# Fitting a nanobody to the SUMO-conjugating enzyme SCE1

How do you grip a surface where greasy side chains sit among charged ones, and helix gives way to loop? Burying hydrocarbon pays, but polar groups stripped of water need new partners. That is the problem posed by this site on SUMO-conjugating enzyme SCE1-like isoform X1.

Target: MLQTNWEGGYFPLTLYFSEDYPSKPPKCKFPQSFFHPNVYPSGTICLSILNEDSGWRPAITVKQILVVIQDLLDARNAADPAQAEGYNILIHDADEYKRRVRLQAKQYPPLV

Starting nanobody: QVQLQESGGGLVQAGGSLRLTCALSERNLNAYVLGWFRQPPGKEREFVASLISRADITHYTDSVKGRFTISRDNAENTLYLQMNSLKTEDTAVYYCAAGFLSAPYSASDYTYWGQGTQVTVSS

This is the structural model for those sequences.
């Protein structure tokens, strides 16, 4: 189990490697119902480098994947939403978005 | 809304070098897939190179590998394309573009585009 830091929370991240790896990307998942516009309700992360039909290349390392996931979380952009709830809150109510993100982060303190 | 403006195009002899610059209005370049495209005379716009986030993930179309280098300067909000060993086939209008990290890399998936700068390579 890997972790990423976002907004003060430390979120578990699971990478699923198929038999076809590295020809195909791993599937990267946060917990189900993770609140972020670019994360599907299943927890699957929507990223171009994780799409074999677009940005995935076999030379991409796990370290690089983690860096791009961190940049995705920090970007807070609204394009290509993977979940309607997070997207709608982000574009209509920035204070509520920040509140939901902070509340989620409190549920995932650092493992010590 | 990201605004992009290319510069640095011009006339150059084959074998020469040219550096294109793309000024972006966005301060956090790490939030984007950054790319260069080109449109040769009479042809459709085609992918040249892309650069993703702090991970330094780059991709080049086969015809420019080893000759072109995409890079950026986050402090200056600037994307670059260094073009070396230029060929007449590289003659085109060059466009910089920005897409979201969640989007595919094709031209149809980039959201923001510059107006283009002409590069002409003479024999």
């Amino acid at each position: 189990m890997l972790q990423t830091n976002w907004e003060g929370g430390y979120f578990p991240l699971t990478l699923y490697f198929s038999e076809d790896y590295p020809s195909k990307p791993p599937k990267c998942k946060f917990p189900q119902s993770f609140f972020h516009p670019n994360v599907y309700p299943s927890g699957t992360i929507c990223l171009s480098i994780l799409n074999e039909d677009s940005g995935w290349r076999p030379a991409i390392t796990v370290k690089q994947i983690l860096v791009v996931i961190q940049d995705l979380l920090d970007a807070r952009n609204a394009a290509d939403p993977a979940q309607a709830e997070g997207y709608n809150i982000l574009i209509h109510d920035a204070d509520e978005y920040k509140r939901r993100v902070r509340l989620q982060a409190k549920q995932y303190p650092p493992l010590v | 809304q990201v605004q992009l403006q290319e510069s640095g195009g011009g006339l150059v002899q084959a074998g020469g070098s040219l550096r294109l610059t793309c000024a972006l209005s966005e301060r956090n370049l790490n939030a984007y897939v950054l790319g260069w495209f080109r449109q040769p005379p009479g042809k459709e716009r085609e992918f040249v190179a892309s650069l993703i986030s702090r991970a330094d993930i780059t991709h080049y179309t086969d015809s420019v590998k080893g000759r072109f280098t995409i890079s950026r300067d986050n402090a200056e909000n600037t994307l670059y394309l260094q073009m070396n060993s230029l060929k007449t086939e590289d003659t085109a209008v060059y466009y910089c573009a920005a897409g979201f990290l969640s989007a595919p890399y094709s031209a149809s998936d980039y959201t923001y585009w510059g107006q283009g700068t002409q590069v002409t390579v003479s024999s």

All structures and outcomes here are computed rather than measured. Numbering is sequential along each chain, with no antibody scheme. Each design changes the parent, the best binder so far, and its changes carry forward only if it becomes the new parent.

## CDR2 and CDR3 across the helix and loops

Claim: the binder with I52->S and R54->K beats the parent. Agree or disagree?

Result: Disagree; it is predicted to bind far worse. In the parent, I52 touches target I49, and R54 forms a salt bridge with target D71. The variant has no reliable pose to show what replaces them.

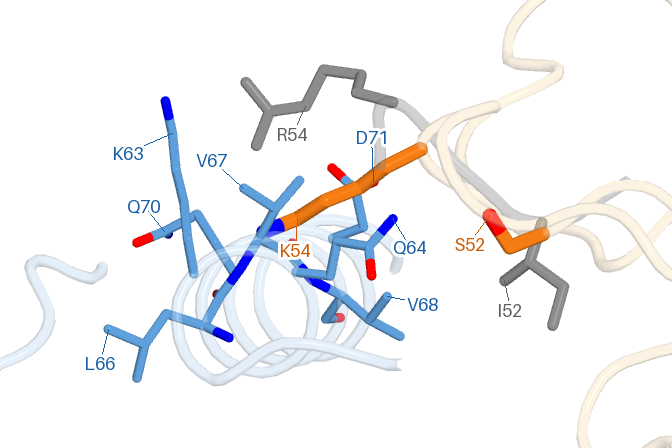
R54->K and I52->S overlaid on the parent's pose near target V67, V68 and D71, with old side chains gray, new ones orange and target residues blue. Throughout, dashed lines are the polar contacts of just the one model drawn; a bond that most other predictions lack is treated as absent in the text.

With I57->S and Y105->F, would the binder hold on more firmly?

Result: No, far less firmly in the prediction. Its placement is uncertain, but serine shrinks the side chain lying against target I49, I60 and Q64, and phenylalanine lacks the hydroxyl that bonds to target S48.

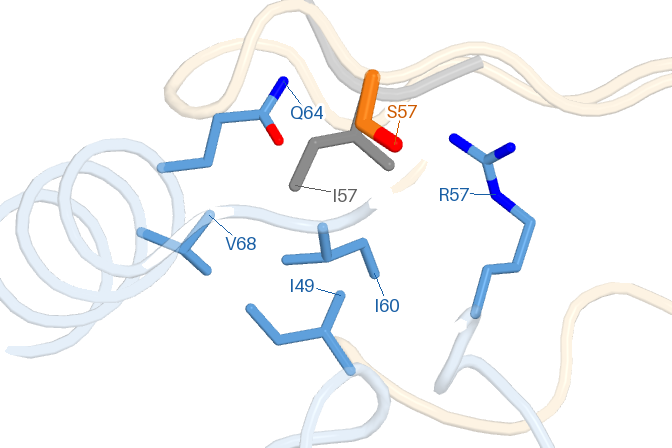
I57->S overlaid on the parent's pose near target I49, I60 and Q64.

What would you expect from H59->M and L101->G?

Result: Expect much weaker binding, with no dependable pose. The parent's H59 touches target R57, and L101 meets target D71 and L72. Glycine may cost both packing and loop rigidity, though neither change is tested alone.

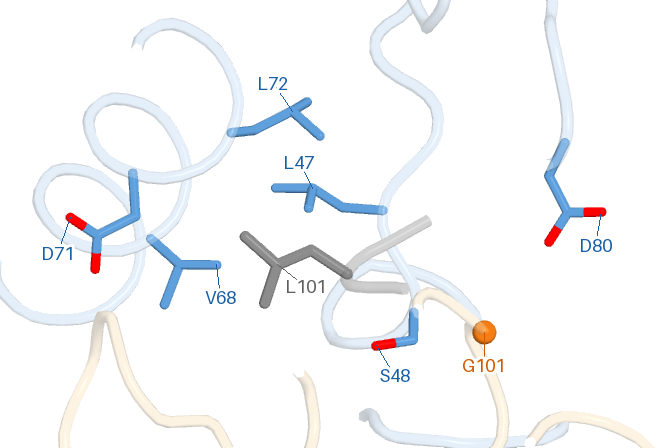
L101->G overlaid on the parent's pose near target S48, D71 and L72.

Do R54->K, H59->D and F100->Y improve affinity?

Result: No, predicted affinity drops. The original residues meet target D71, R57 and the N77/A79 loop, respectively. Aspartate might seem to suit a neighboring arginine, but the model is too uncertain to explain the result.

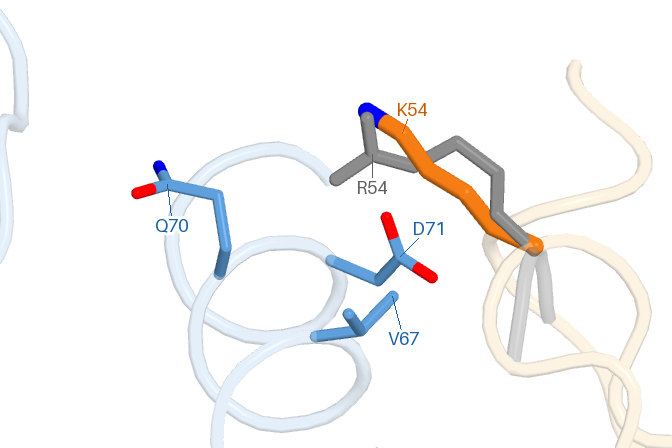
R54->K beside target V67, Q70 and D71.

Claim: S53->I, R54->K and Y105->P make a better binder. Agree or disagree?

Result: Agree, it is predicted to bind better and becomes the parent. Position 53 loses its hold on target V68 and D71, K54 touches D71 without the salt bridge, and P105 keeps only target S54, giving up S48 and G55. These thinner contacts do not explain the gain.

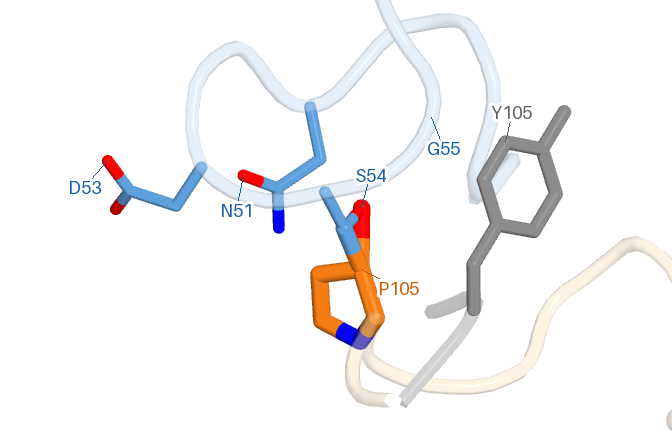
Y105->P near target S54 and G55, with the old binder overlaid on the new pose.

## CDR3 and its neighbors at the helix end

Would F100->L and L101->A give a firmer hold?

Result: No, the modelled hold is far weaker, and the pose is unresolved. The parent's F100 rests on target N77 and A79, and L101 on target V68, D71 and L72. Smaller side chains may cover this surface poorly.

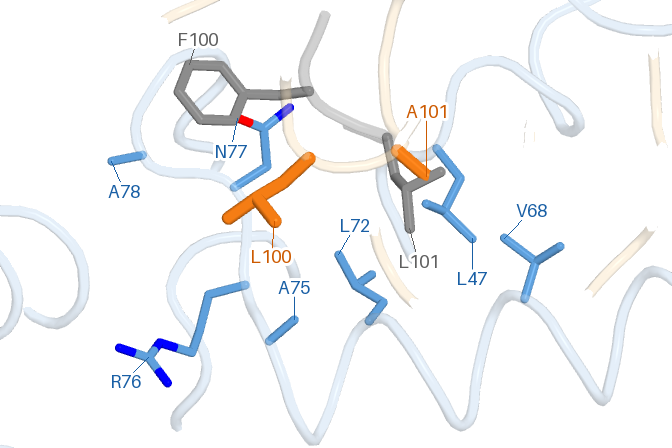
L101->A and F100->L near target V68, L72 and N77.

What should follow from A31->L and F100->M?

Result: Expect much weaker binding. Leucine adds bulk where binder A31 touches target A75, while flexible methionine replaces the ring against target N77 and A79. Without a trustworthy pose, either could be responsible.

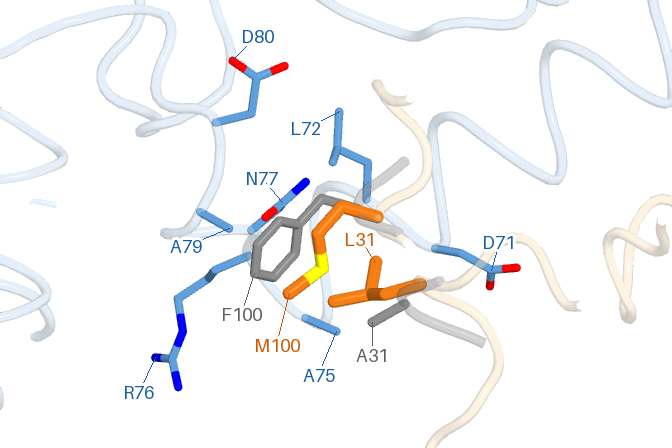
F100->M and A31->L near target A75, N77 and A79.

Does affinity rise with I52->V, F100->L and L101->F?

Result: No, computed affinity falls sharply, and no clear pose emerges. The parent's I52 and L101 both touch target V68, with F100 on the nearby loop. Every replacement remains hydrophobic, suggesting that shape matters as well as greasiness.

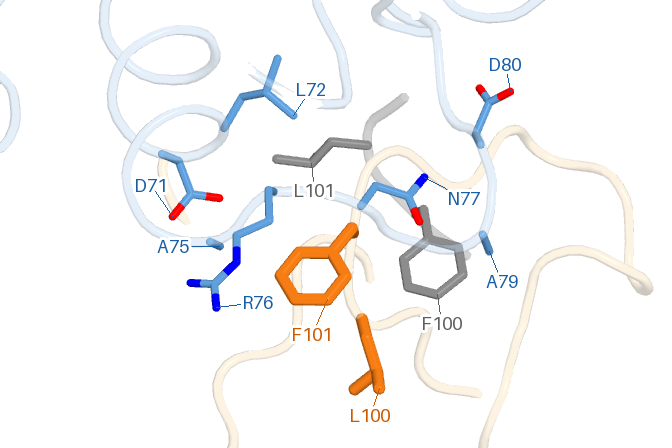
L101->F and F100->L near target L72, N77 and A79.

Claim: L101->F with P105->S improves on the parent. Agree or disagree?

Result: Disagree; predicted binding is worse. F101 reaches target A75 and A79 but loses leucine's backbone hydrogen bonds to target S48. S105 leaves target S54, and binder S102 releases target N38. Despite new contacts elsewhere, the larger ring may be displacing CDR3.

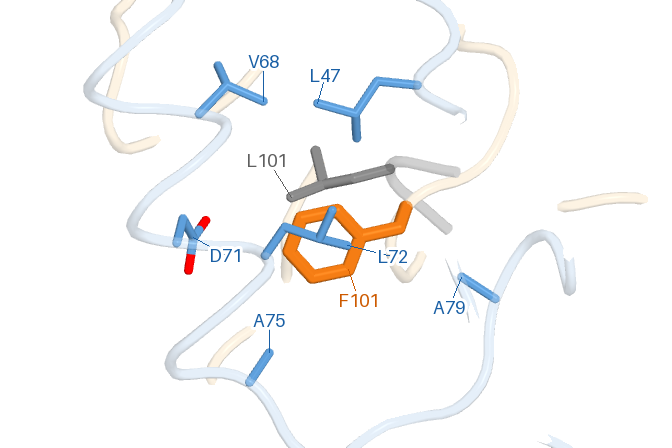
L101->F among target D71, L72, A75 and A79.

Would I57->V, L101->F and Y112->K tighten the grip?

Result: No, the predicted grip is far looser. Binder I57 and L101 normally meet hydrophobic target residues, including I60 and L72, while Y112 has no lasting contact. Disturbed packing is plausible, but the variant cannot be placed reliably.

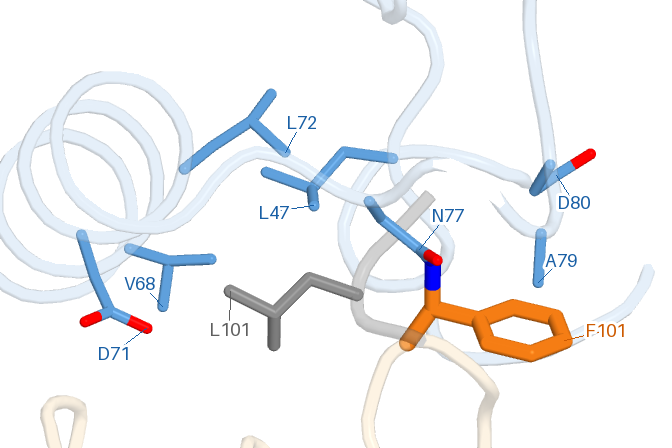
L101->F near target V68, D71 and L72.

## CDR1 and CDR2 along the helix

What would you expect from A31->T and K54->R?

Result: Expect stronger binding, probably; this becomes the parent. T31 touches target D74 as well as A75. Restored R54 regains target V67 and the D71 salt bridge, perhaps because arginine's longer, broader tip reaches the carboxylate better than lysine's. Either change could supply the gain.

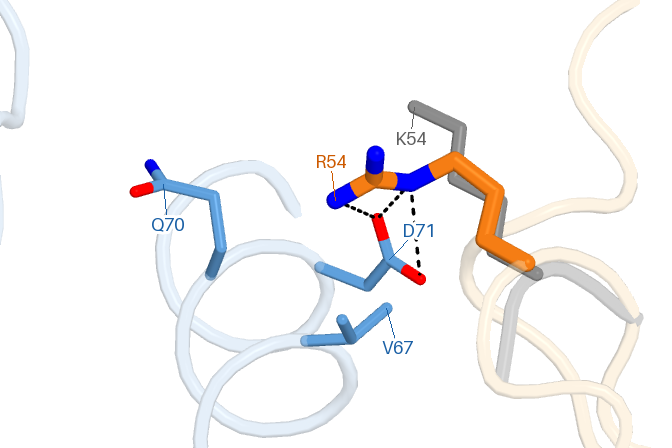
K54->R beside target V67, Q70 and D71.

Do A55->Y, I57->M and L101->Y improve affinity?

Result: No, predicted affinity drops steeply. The parent's A55 and I57 sit against target Q64, and L101 against target V68 and L72. Large rings could crowd these spots, though there is no credible pose to check.

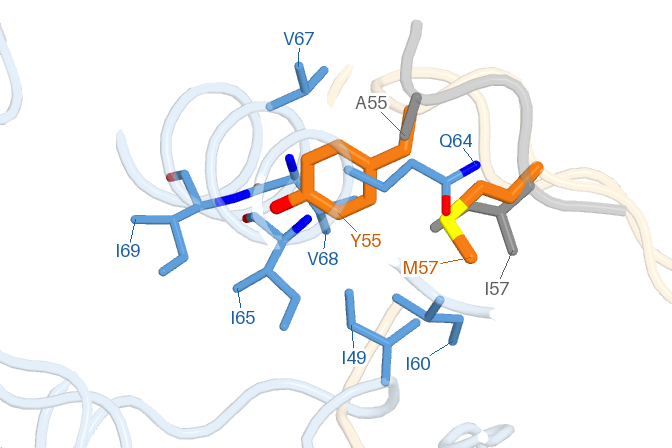
A55->Y and I57->M overlaid on the parent's pose near target I60, Q64 and V67.

Claim: N30->K with A103->G beats the parent. Agree or disagree?

Result: Agree, modelled binding is better, and both changes carry forward. Where N30 only grazes target D71, K30 lies against it and forms a salt bridge with target D74. Position 103 still just brushes target S48, while binder F100 gains target A78. Charge pairing plausibly helps, although glycine may contribute.

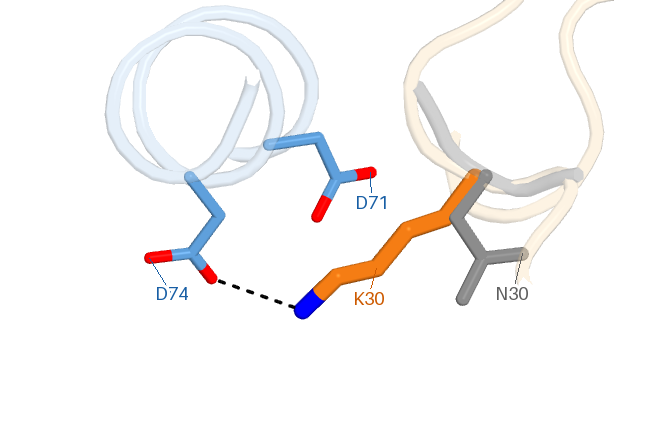
N30->K beside target D71 and D74.

With T31->H and R54->H, would the binder hold more firmly?

Result: No, it is predicted to hold far less firmly. H31 loses target D74, and H54 trades the salt bridge with target D71 for a hydrogen bond. Binder K30 loses its bridge too. Mostly neutral histidine seems a poor match for this acidic patch.

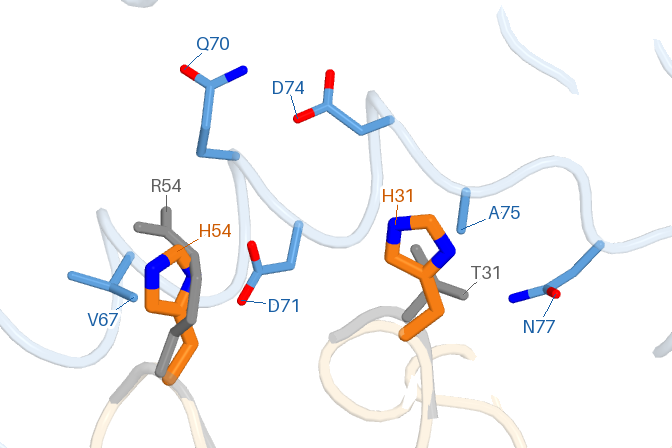
R54->H and T31->H near target D71, D74 and A75.

What should happen with K30->N and T31->A?

Result: Expect weaker binding. Both positions lose target D74, salt bridge included, leaving A31 on target A75 and N30 skimming target D71. Since binder R54 and G103 remain, this supports a contribution from the CDR1 pair itself.

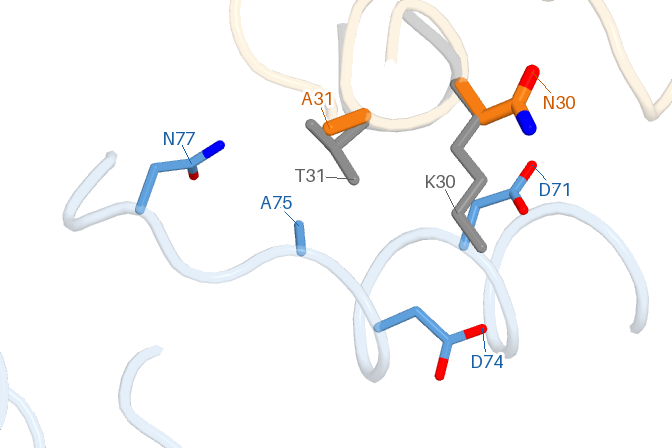
T31->A and K30->N near target D71, D74 and A75.

## CDR3 against the target loops

Is affinity improved by F100->S, S102->Q and G103->A?

Result: No, computed affinity drops greatly. S100 keeps target N77 but loses A78 and A79. Q102 swaps a hydrogen bond to target N38 for one to the A79 backbone, and A103 remains marginal at target S48. The new bond apparently cannot offset the losses.

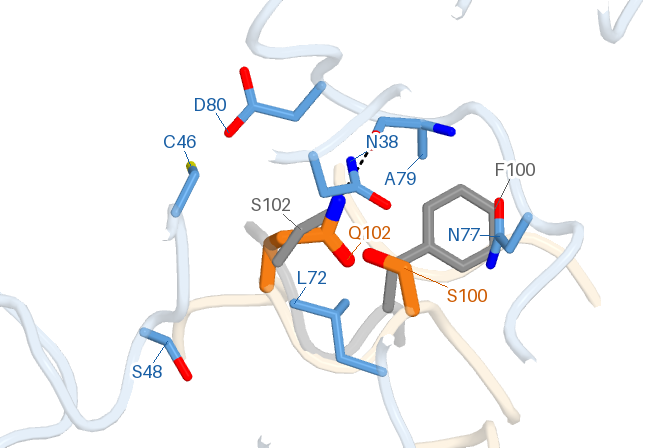
S102->Q and F100->S near target N38, N77 and A79.

Claim: F100->S, S102->Q and P105->F make a better binder. Agree or disagree?

Result: Disagree; it is predicted to bind worse. S100 hydrogen-bonds to target N77, Q102 adds bonds to target S48 and D80, and F105 reaches target G55. However, F100's packing and L101's backbone-to-backbone bond with target S48 disappear. New polar contacts may not repay the cost of shedding water.

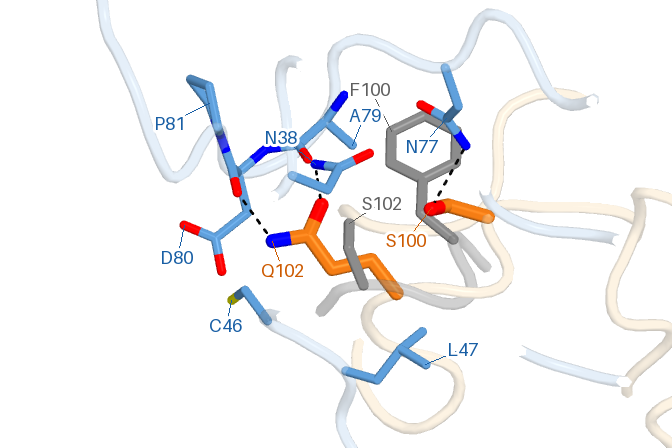
S102->Q and F100->S near target N38, N77 and D80.

Would S102->Q, G103->A and P105->F hold the target more firmly?

Result: No, far less firmly in the model. Q102 gains bonds to target S48, N77 and A79 but leaves C46, A103 grazes target D80, and F105 adds target G55. Meanwhile, binder K30 loses packing against target D71 and D74, and F100 against target A78. Reshaping CDR3 may unsettle the wider interface.

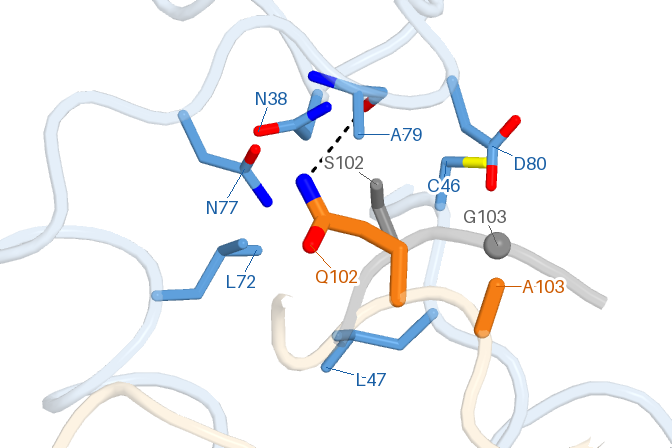
S102->Q and G103->A near target N38, L47, N77 and A79.

## The whole interface

The best design comes from the N30->K and A103->G step and also carries A31->T, S53->I and Y105->P. It is predicted to bind far better than the start, with a confidently modelled interface.

Final nanobody: QVQLQESGGGLVQAGGSLRLTCALSERNLKTYVLGWFRQPPGKEREFVASLIIRADITHYTDSVKGRFTISRDNAENTLYLQMNSLKTEDTAVYYCAAGFLSGPPSASDYTYWGQGTQVTVSS

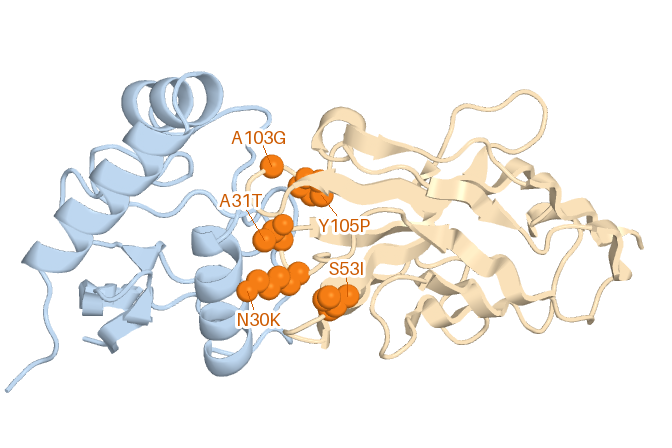
The final complex, with the target pale blue, the binder pale orange and side chains that differ from the start as orange spheres.

The predictions favor positive charge facing target D71 and D74, supplied by binder R54 and K30 with T31 alongside. They also favor closely fitted hydrophobic side chains: small A55 against the helix, I57 on target I49 and I60, F100 across target N77 to A79, and L101 on target V68 and L72, its backbone bonded to target S48. Small, polar S102 suits target N38 and C46.

They disfavor histidines at binder positions 31 and 54, replacing F100, shrinking or enlarging L101, and glutamine at 102. Because the changes come in groups, these are combinations to be wary of, and no single substitution is proven responsible.